# An antibody Fv against bleomycin resistance protein

This site on the bacterial bleomycin resistance protein mixes aromatic rings with acidic side chains, along strands and their adjoining loops. A binder has to cover the rings without burying charges or backbone groups that lack a partner.

Target sequence: MEDISFRPAIPILRIFDEHKAREFYVDFLGFRIEWEHRYGDNFPLYMQVARGNCILHLSEHHGDCCPGSAVRIEVSHIRLLHAEMRGKKYKYAKPGLDQDDHEVTVTDPFGNRIIFYEQVSS

Starting Fv: VH: QVQLRESGPGLVKPSQTLSLTCTVSGDSVSNDRYLWNWIRQRPGRGLEWIGYIFSDGRTNYNPSLRSRIAISLETAKNQLSLRLSSVSAADTAIYYCARMRYGEGGPPEEAAFDFWGQGTLVTVSS VL: DIQMTQSPSSLSASVGDRVTITCRASHNIYKFLNWYQQKPGKAPKLLIYAASRLHSGVPSRFSGSGSRTDFTLTISSLQPEDFAAYYCQQHSKFPLTFGQGTRLEIK

Here is the predicted structure of the unmutated complex.
Amino acid sequence: MEDISFRPAIPILRIFDEHKAREFYVDFLGFRIEWEHRYGDNFPLYMQVARGNCILHLSEHHGDCCPGSAVRIEVSHIRLLHAEMRGKKYKYAKPGLDQDDHEVTVTDPFGNRIIFYEQVSS
Amino acid sequence: QVQLRESGPGLVKPSQTLSLTCTVSGDSVSNDRYLWNWIRQRPGRGLEWIGYIFSDGRTNYNPSLRSRIAISLETAKNQLSLRLSSVSAADTAIYYCARMRYGEGGPPEEAAFDFWGQGTLVTVSS
Amino acid sequence: DIQMTQSPSSLSASVGDRVTITCRASHNIYKFLNWYQQKPGKAPKLLIYAASRLHSGVPSRFSGSGSRTDFTLTISSLQPEDFAAYYCQQHSKFPLTFGQGTRLEIK
């Protein structure tokens, strides 16, 4: 008998500008664009970005999601990720690392918070 | 349960305007989850997308026909219309209306013409 | 504009045959490709969307594959009702464009 199985969620985050979204998610955070779509030249952008097994959707569509969302993303080697971010020339995000909590929070140009964390070893 | 049906004159003289109406039942042309399209099929040729209209009145037209096309909605009658001006024999075709899902809350993978009218032949002849 | 080129333009096959039709896009269209079947005197009917997803009510002998620029439609065991014209269509970029069609004829 088949059982119901959930897969990882794909967050949909509200964006307002393609260039700024690429700057933050691709250039700064190292995501790849896997695909993008518009219904016409005067219609909103929708795109799927991924890094490793983490997939995000970025949408200019008004009805898809509200701006100012937050997501938590488990990563391995968070200190390496933090160092990677510090090594880049992205001027509008200032990542902070809390050593006790093993977290790095960044805010995109649209007010979405991305909270990277590392599971504490048991 | 969704049905689309084209109607209009089957014969149009050269240089006149071709006018067609598509009547929708089982759905609303004001539904913001769909784009309402015109597509034609000329003799000996494949399918050619003419254009679409969205519920808010925005249109996109095939550049090859853009200067001659007007697509509009008549929401009170639950209809969309096509006007094609300055017709010639090259505009003789079967004209279809079709519905396409407008993406909402997710990837646009379902953007396809899922319901078509039966088509109406329009002949342009003196 | 994105040109969609189908191959072959026509083919003849027997009931029970495996048939493959290809569609090539002039630009990357990711997976935003649909397949339609059109029987004589009738409107086209959606078979496959998103390159590989079967539309509701379409027999499982139809399948689609491919991504980016190269796509295929396969009929695993041809049935008498499958003799028709087949069209691919992209929706990745404006304007929407169709392939020129493939006529599948009996025998």

All structures, and the effects of all mutations, are computed rather than measured. H: and L: mark the binder's heavy and light chains, unprefixed residues belong to the target, and numbering is sequential along each chain. Each round builds on the current lead, initially the starting Fv.

## Around Tyr39 and Phe43

Round 1 combines H:p.Arg58Tyr, H:p.Gly103Leu and L:p.Phe94Trp, and the variant is predicted to bind about as strongly as the current lead. In CDR-L3, L:Phe94 only grazes Gly40 and Asp41, whereas tryptophan packs against Tyr39 and Gly40 and hydrogen-bonds to the backbone of Arg38 and Tyr39. H:Tyr58 keeps arginine's packing on Phe43 but loses its bond to the Asn42 backbone, while H:Leu103 retains glycine's main-chain bond to Tyr39. Gains and losses may cancel, and nothing is carried forward.

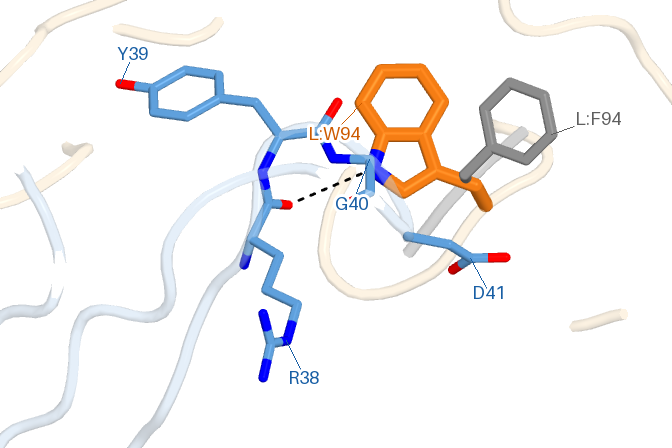
L:p.Phe94Trp beside Arg38, Tyr39, Gly40 and Asp41, with the old side chain gray, the new one orange and target residues blue. The close-ups each come from a single predicted structure, whose polar contacts are dashed; some don't hold up in repeat predictions, and the text doesn't count them.

Round 2 introduces H:p.Leu35Arg, H:p.Pro108Asn and L:p.Tyr30Asp, and binding is predicted to weaken sharply. In the current lead, H:Leu35 rests against Tyr39 and Phe43, H:Pro108 against Trp35, His37 and Tyr39, and L:Tyr30 against Trp35 and Glu36. The variant cannot be placed reliably, so its contacts are unknown. Polar replacements plausibly suit these aromatic surfaces poorly, and the aspartate may repel Glu36. The set is dropped.

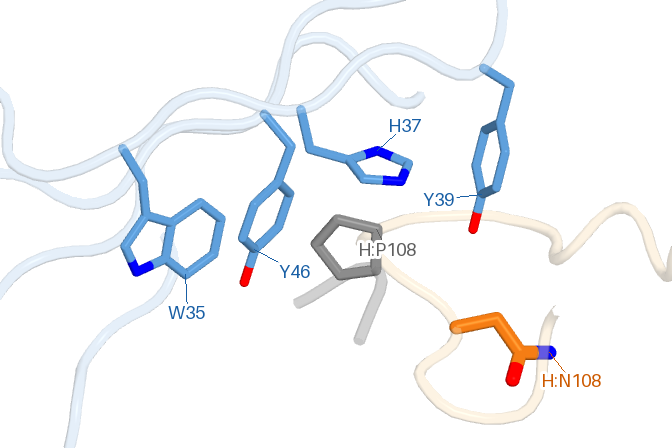
H:p.Pro108Asn with Trp35, His37, Tyr39 and Tyr46.

## CDR-H3 beside Asp64

With H:p.Glu104His and L:p.Lys31Arg in round 3, the modelled complex strengthens. H:Glu104 merely brushes Asp64, while H:His104 bonds to it through the main chain. Neither residue at L:31 makes lasting target contact. Elsewhere, H:Tyr52 and H:Asn60 gain contacts with Tyr39, and H:Tyr102 loses its hydrogen bond to His61. The CDR-H3 loop may settle differently, though neither mutation can be credited alone. Both enter the current lead.

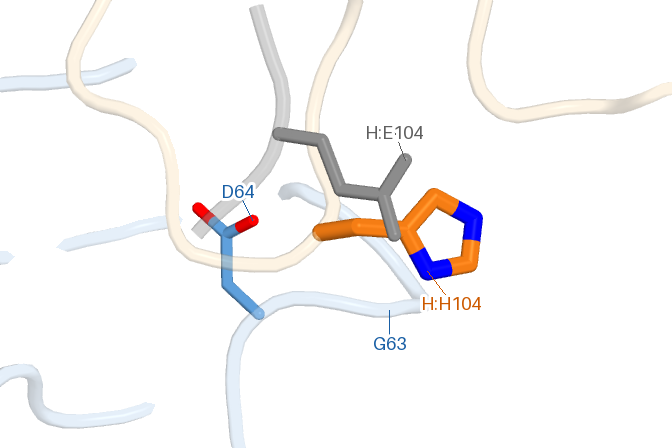
H:p.Glu104His with Gly63 and Asp64.

Once round 4 puts H:p.Asp32Ser, H:p.His104Asp and H:p.Pro107Ser in the sequence, predicted affinity is essentially unchanged. Aspartate keeps the main-chain bond to Asp64, which argues against simple charge relief as the explanation for round 3. H:Ser107 gives up proline's packing on Tyr46 and only skims Trp35, Tyr46 and His57, while H:Glu109 comes to rest on Trp35. H:32 stays clear of the target. The current lead stands.

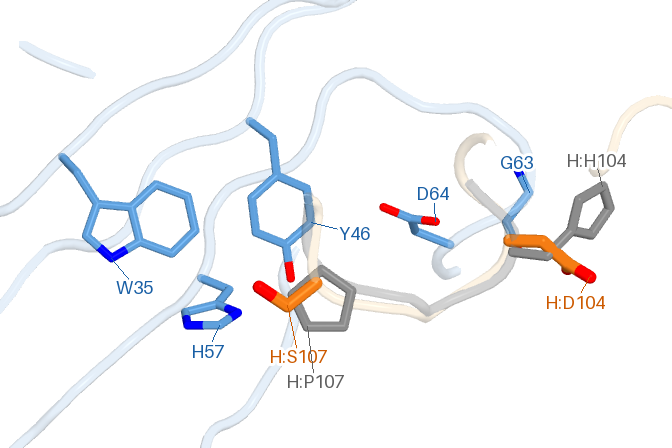
H:p.Pro107Ser and H:p.His104Asp with Trp35, Tyr46, His57, Gly63 and Asp64.

## The rings facing Trp35, His37 and Tyr39

Round 5 makes L:p.Tyr30Leu, L:p.Phe32Leu and L:p.Ser92Thr, and this variant is expected to bind less strongly than the current lead. In CDR-L1, L:Leu30 still meets Trp35, but L:Leu32 reaches only His37, where phenylalanine covers Trp35 too. L:Thr92, like serine, has only glancing contact. Flat rings probably cover the indole of Trp35 better than branched chains do. None is kept.

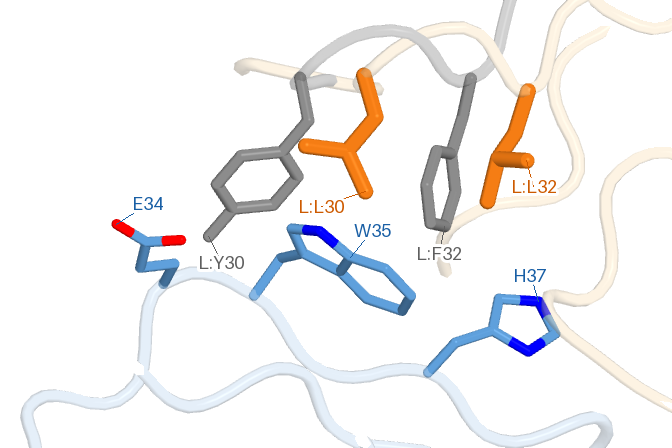
L:p.Tyr30Leu and L:p.Phe32Leu with Glu34, Trp35 and His37.

If H:p.Tyr102Leu, L:p.Tyr30Met and L:p.His91Gln are introduced, as in round 6, predicted binding weakens. H:Tyr102 spans Tyr39, Phe43 and His61, but leucine touches only Tyr39. L:Met30 stays on Trp35, and L:Gln91 adds a side-chain hydrogen bond to His37 alongside the existing main-chain one. Reduced coverage at H:102 is a plausible cost, though it is not isolated here. The current lead is retained.

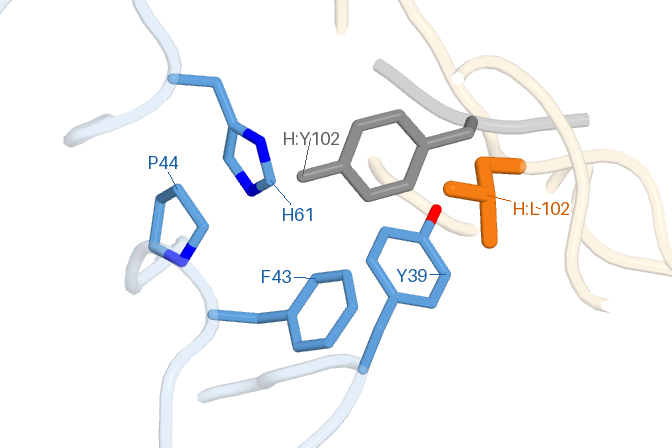
H:p.Tyr102Leu with Tyr39, Phe43, Pro44 and His61.

Round 7 tests H:p.Tyr102Phe alone, and the computed complex weakens. Phenylalanine packs against the same Tyr39, Phe43 and His61, although H:Tyr52 loses its packing on Tyr39. The hydroxyl therefore seems to matter, but it has no steady hydrogen bond to the target in the current lead, so the contacts leave the reason unclear. Tyrosine stays.

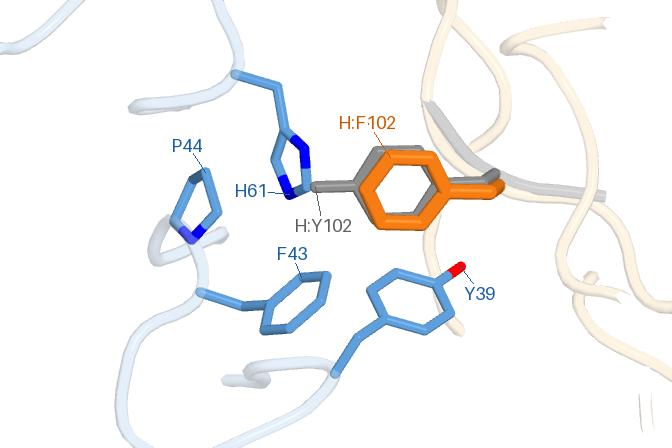
H:p.Tyr102Phe with Tyr39, Phe43, Pro44 and His61.

## CDR-H2, CDR-L3 and the CDR-H3 tip

With H:p.Arg58Met and L:p.Phe94Tyr in round 8, predicted affinity stays about the same. Methionine preserves the packing on Phe43 but cannot make arginine's bond to the Asn42 backbone. L:Tyr94 extends the ring's contact from Tyr39 to Arg38 and Gly40. As in round 1, trading that bond for broader contact at L:94 brings no net benefit, and neither mutation is adopted.

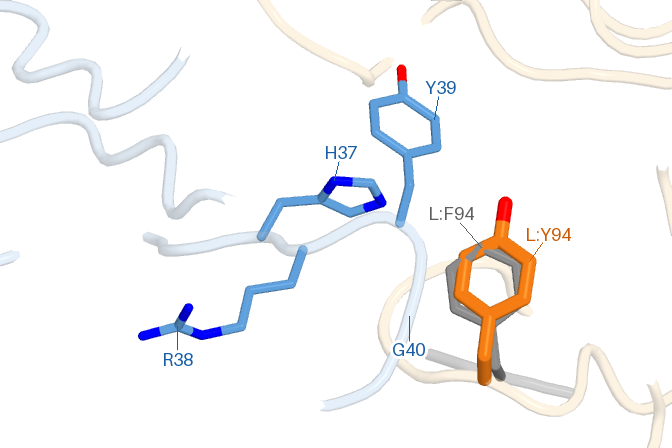
L:p.Phe94Tyr with His37, Arg38, Tyr39 and Gly40.

Round 9 makes H:p.Gly106His, and the variant is predicted to bind more strongly than the current lead. Neither glycine nor histidine holds a contact with the target, but nearby H:Glu109 now packs on Trp35. That contact also appears in round 4 without a gain, so it is an incomplete explanation. Replacing glycine may restrict the loop to a useful shape. H:His106 is carried forward.

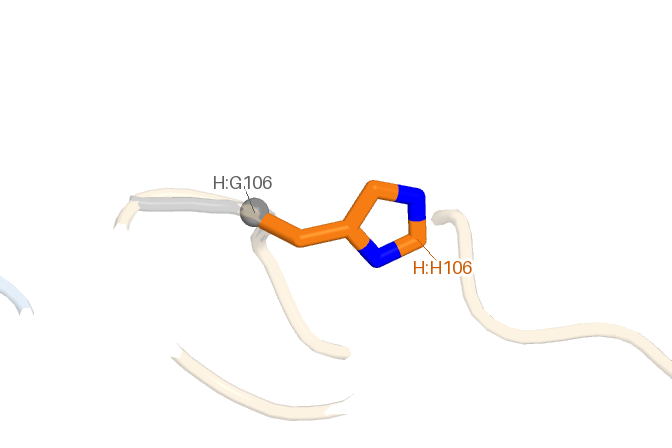
H:p.Gly106His, with no target residue near enough to be drawn.

Round 10 introduces H:p.Phe54Leu, H:p.Glu109Leu and L:p.Phe94Tyr, and predicted binding improves. Each keeps its partner: H:54 meets Phe43, H:109 meets Trp35, and L:94 meets Tyr39. H:Pro107 gains packing on His57 and L:Tyr30 on Glu34, while H:Arg58 loses its bond to Asn42. Leucine may suit the face of Trp35 better than glutamate, especially with target acids nearby, but the individual contributions are unresolved. All three join the current lead.

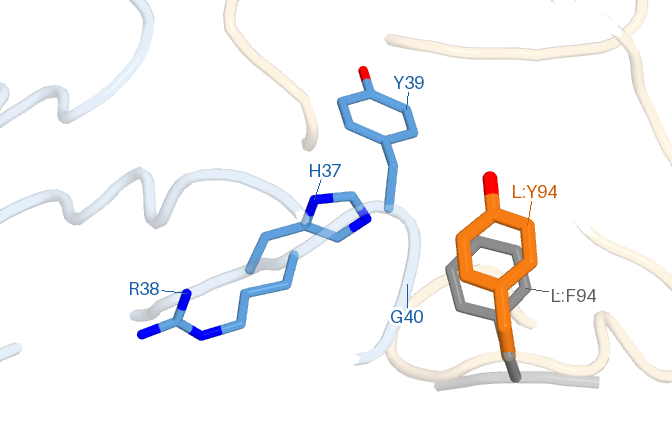
L:p.Phe94Tyr with His37, Arg38, Tyr39 and Gly40.

## Heavy-chain contacts from Trp35 to Asp64

With H:p.Tyr52Asp and H:p.Pro108Val in round 11, the modelled complex weakens greatly. In CDR-H2, H:Tyr52 both bonds to the Tyr39 backbone and packs on Phe43, and the short, charged aspartate does neither. H:Val108 retains proline's contacts with Trp35, His37 and Tyr46 but misses Tyr39. Both mutations thus loosen the hold on Tyr39, which a new backbone bond from L:Tyr94 apparently cannot offset. Both are discarded.

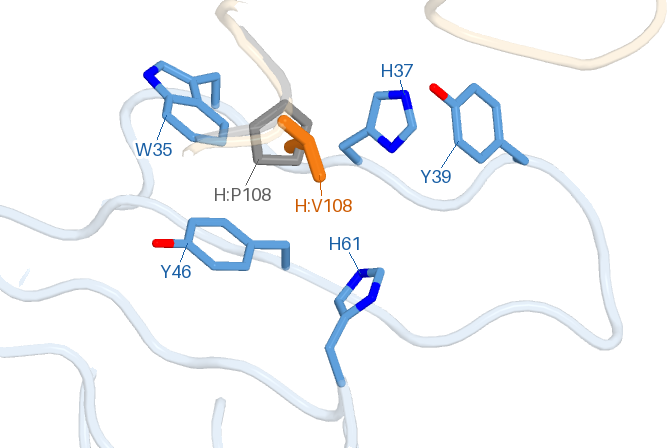
H:p.Pro108Val with Trp35, His37, Tyr39, Tyr46 and His61.

Once round 12 adds H:p.Leu54Val, H:p.Gly105Arg and L:p.Ser92Gly, predicted affinity is far lower. H:Gly105 bonds to Asp64 through its main chain, whereas arginine hardly reaches that residue despite the complementary charge. H:Val54 still packs on Phe43, and L:92 remains peripheral. The lost bond is the clearest change, although the other mutations may contribute. The current lead is unchanged.

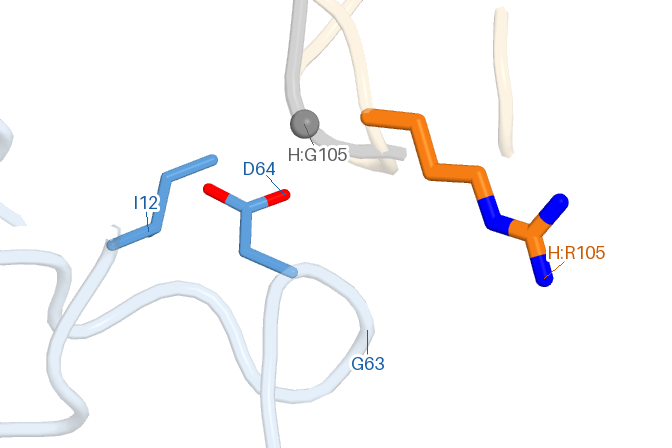
H:p.Gly105Arg with Ile12, Gly63 and Asp64.

Round 13 pairs H:p.Pro108Arg with L:p.Tyr30Trp, and the variant is expected to bind less strongly than the current lead. Arginine keeps proline's packing partners and adds a hydrogen bond to His37. Tryptophan extends the contact along Glu34 to Glu36 as far as Ile33, but loses tyrosine's hydrogen bond to Glu36. H:Tyr102 also leaves His61, and H:His104 loses its bond to Asp64, suggesting that the added bulk displaces CDR-H3. Neither is kept.

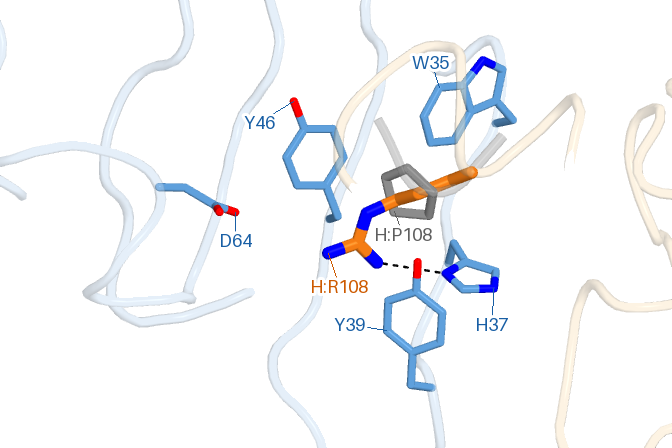
H:p.Pro108Arg with Trp35, His37, Tyr39, Tyr46 and Asp64.

If H:p.Tyr102Phe, L:p.Phe32Tyr and L:p.Tyr94Ser are introduced together, as in round 14, predicted binding drops steeply. In the current lead, H:Tyr102 covers Tyr39 and His61, L:Phe32 covers Trp35 and His37, and L:Tyr94 lies against Tyr39. No dependable binding arrangement emerges for the variant. The H:102 mutation is already unfavorable in round 7, and removing the L:94 ring may compound it. The set is dropped.

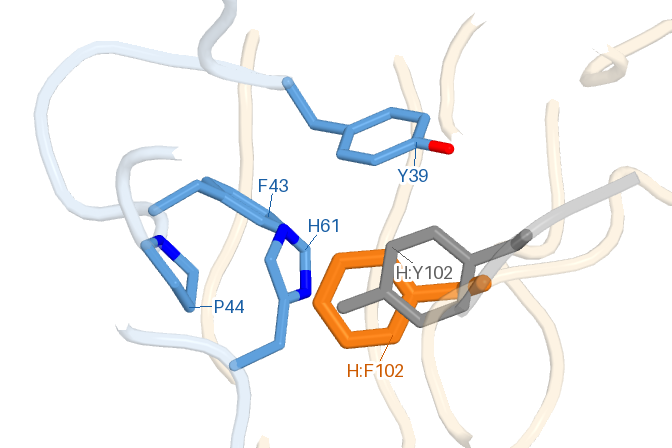
H:p.Tyr102Phe with Tyr39, Phe43, Pro44 and His61.

With H:p.Gly105Leu alone in round 15, the computed complex weakens. Leucine keeps the main-chain bond to Asp64 and adds packing on Ile12 and Asp64, so the contacts do not explain the loss. Taken with round 12, this suggests that the loop needs glycine's small size or backbone freedom here. Glycine stays.

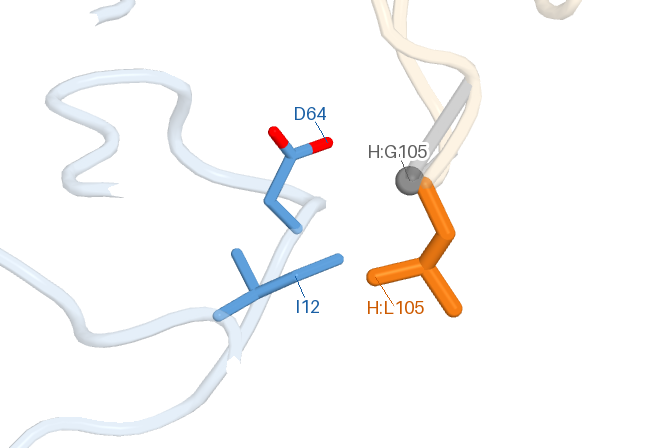
H:p.Gly105Leu with Ile12 and Asp64.

## What the target wants

The best design is the lead from round 10, carrying H:p.Phe54Leu, H:p.Glu104His, H:p.Gly106His, H:p.Glu109Leu, L:p.Lys31Arg and L:p.Phe94Tyr. Its interface is modelled with confidence, and it is predicted to bind far better than the starting Fv.

Final Fv: VH: QVQLRESGPGLVKPSQTLSLTCTVSGDSVSNDRYLWNWIRQRPGRGLEWIGYILSDGRTNYNPSLRSRIAISLETAKNQLSLRLSSVSAADTAIYYCARMRYGHGHPPLEAAFDFWGQGTLVTVSS VL: DIQMTQSPSSLSASVGDRVTITCRASHNIYRFLNWYQQKPGKAPKLLIYAASRLHSGVPSRFSGSGSRTDFTLTISSLQPEDFAAYYCQQHSKYPLTFGQGTRLEIK

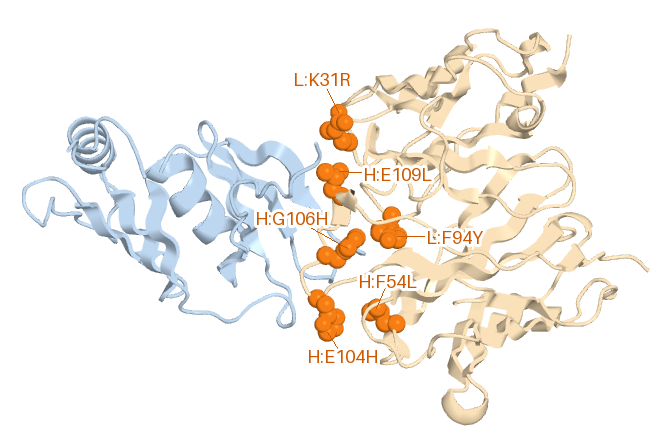
The whole final complex, with the target pale blue, the binder pale orange and side chains that differ from the start as orange spheres.

The predictions favor rings and nonpolar side chains around Trp35, His37 and Tyr39. H:Pro108 touches all three, and L:Tyr30, L:Phe32 and H:Leu109 complete the cover of Trp35. Tyr39 is held by H:Leu35, tyrosines at H:52 and H:102, and an aromatic residue at L:94, while H:Leu54 suffices against Phe43. Hydrogen bonds run from H:Tyr52 and H:Asn60 to the Tyr39 backbone, from L:Tyr30 to Glu36, from the L:91 main chain to His37, and from the H:104 and H:105 main chain to Asp64. H:58 and H:104 appear more tolerant of substitution.

Single mutations give the firmest guidance, favoring tyrosine at H:102, glycine at H:105 and histidine over glycine at H:106. Combined mutations also argue against replacing H:Pro108, L:Tyr30 or L:Phe32, and against charge at H:35 or H:52. Above all, the predictions caution against adding bulk merely to gain contacts, since a larger side chain can touch more of this target and still give weaker modelled binding.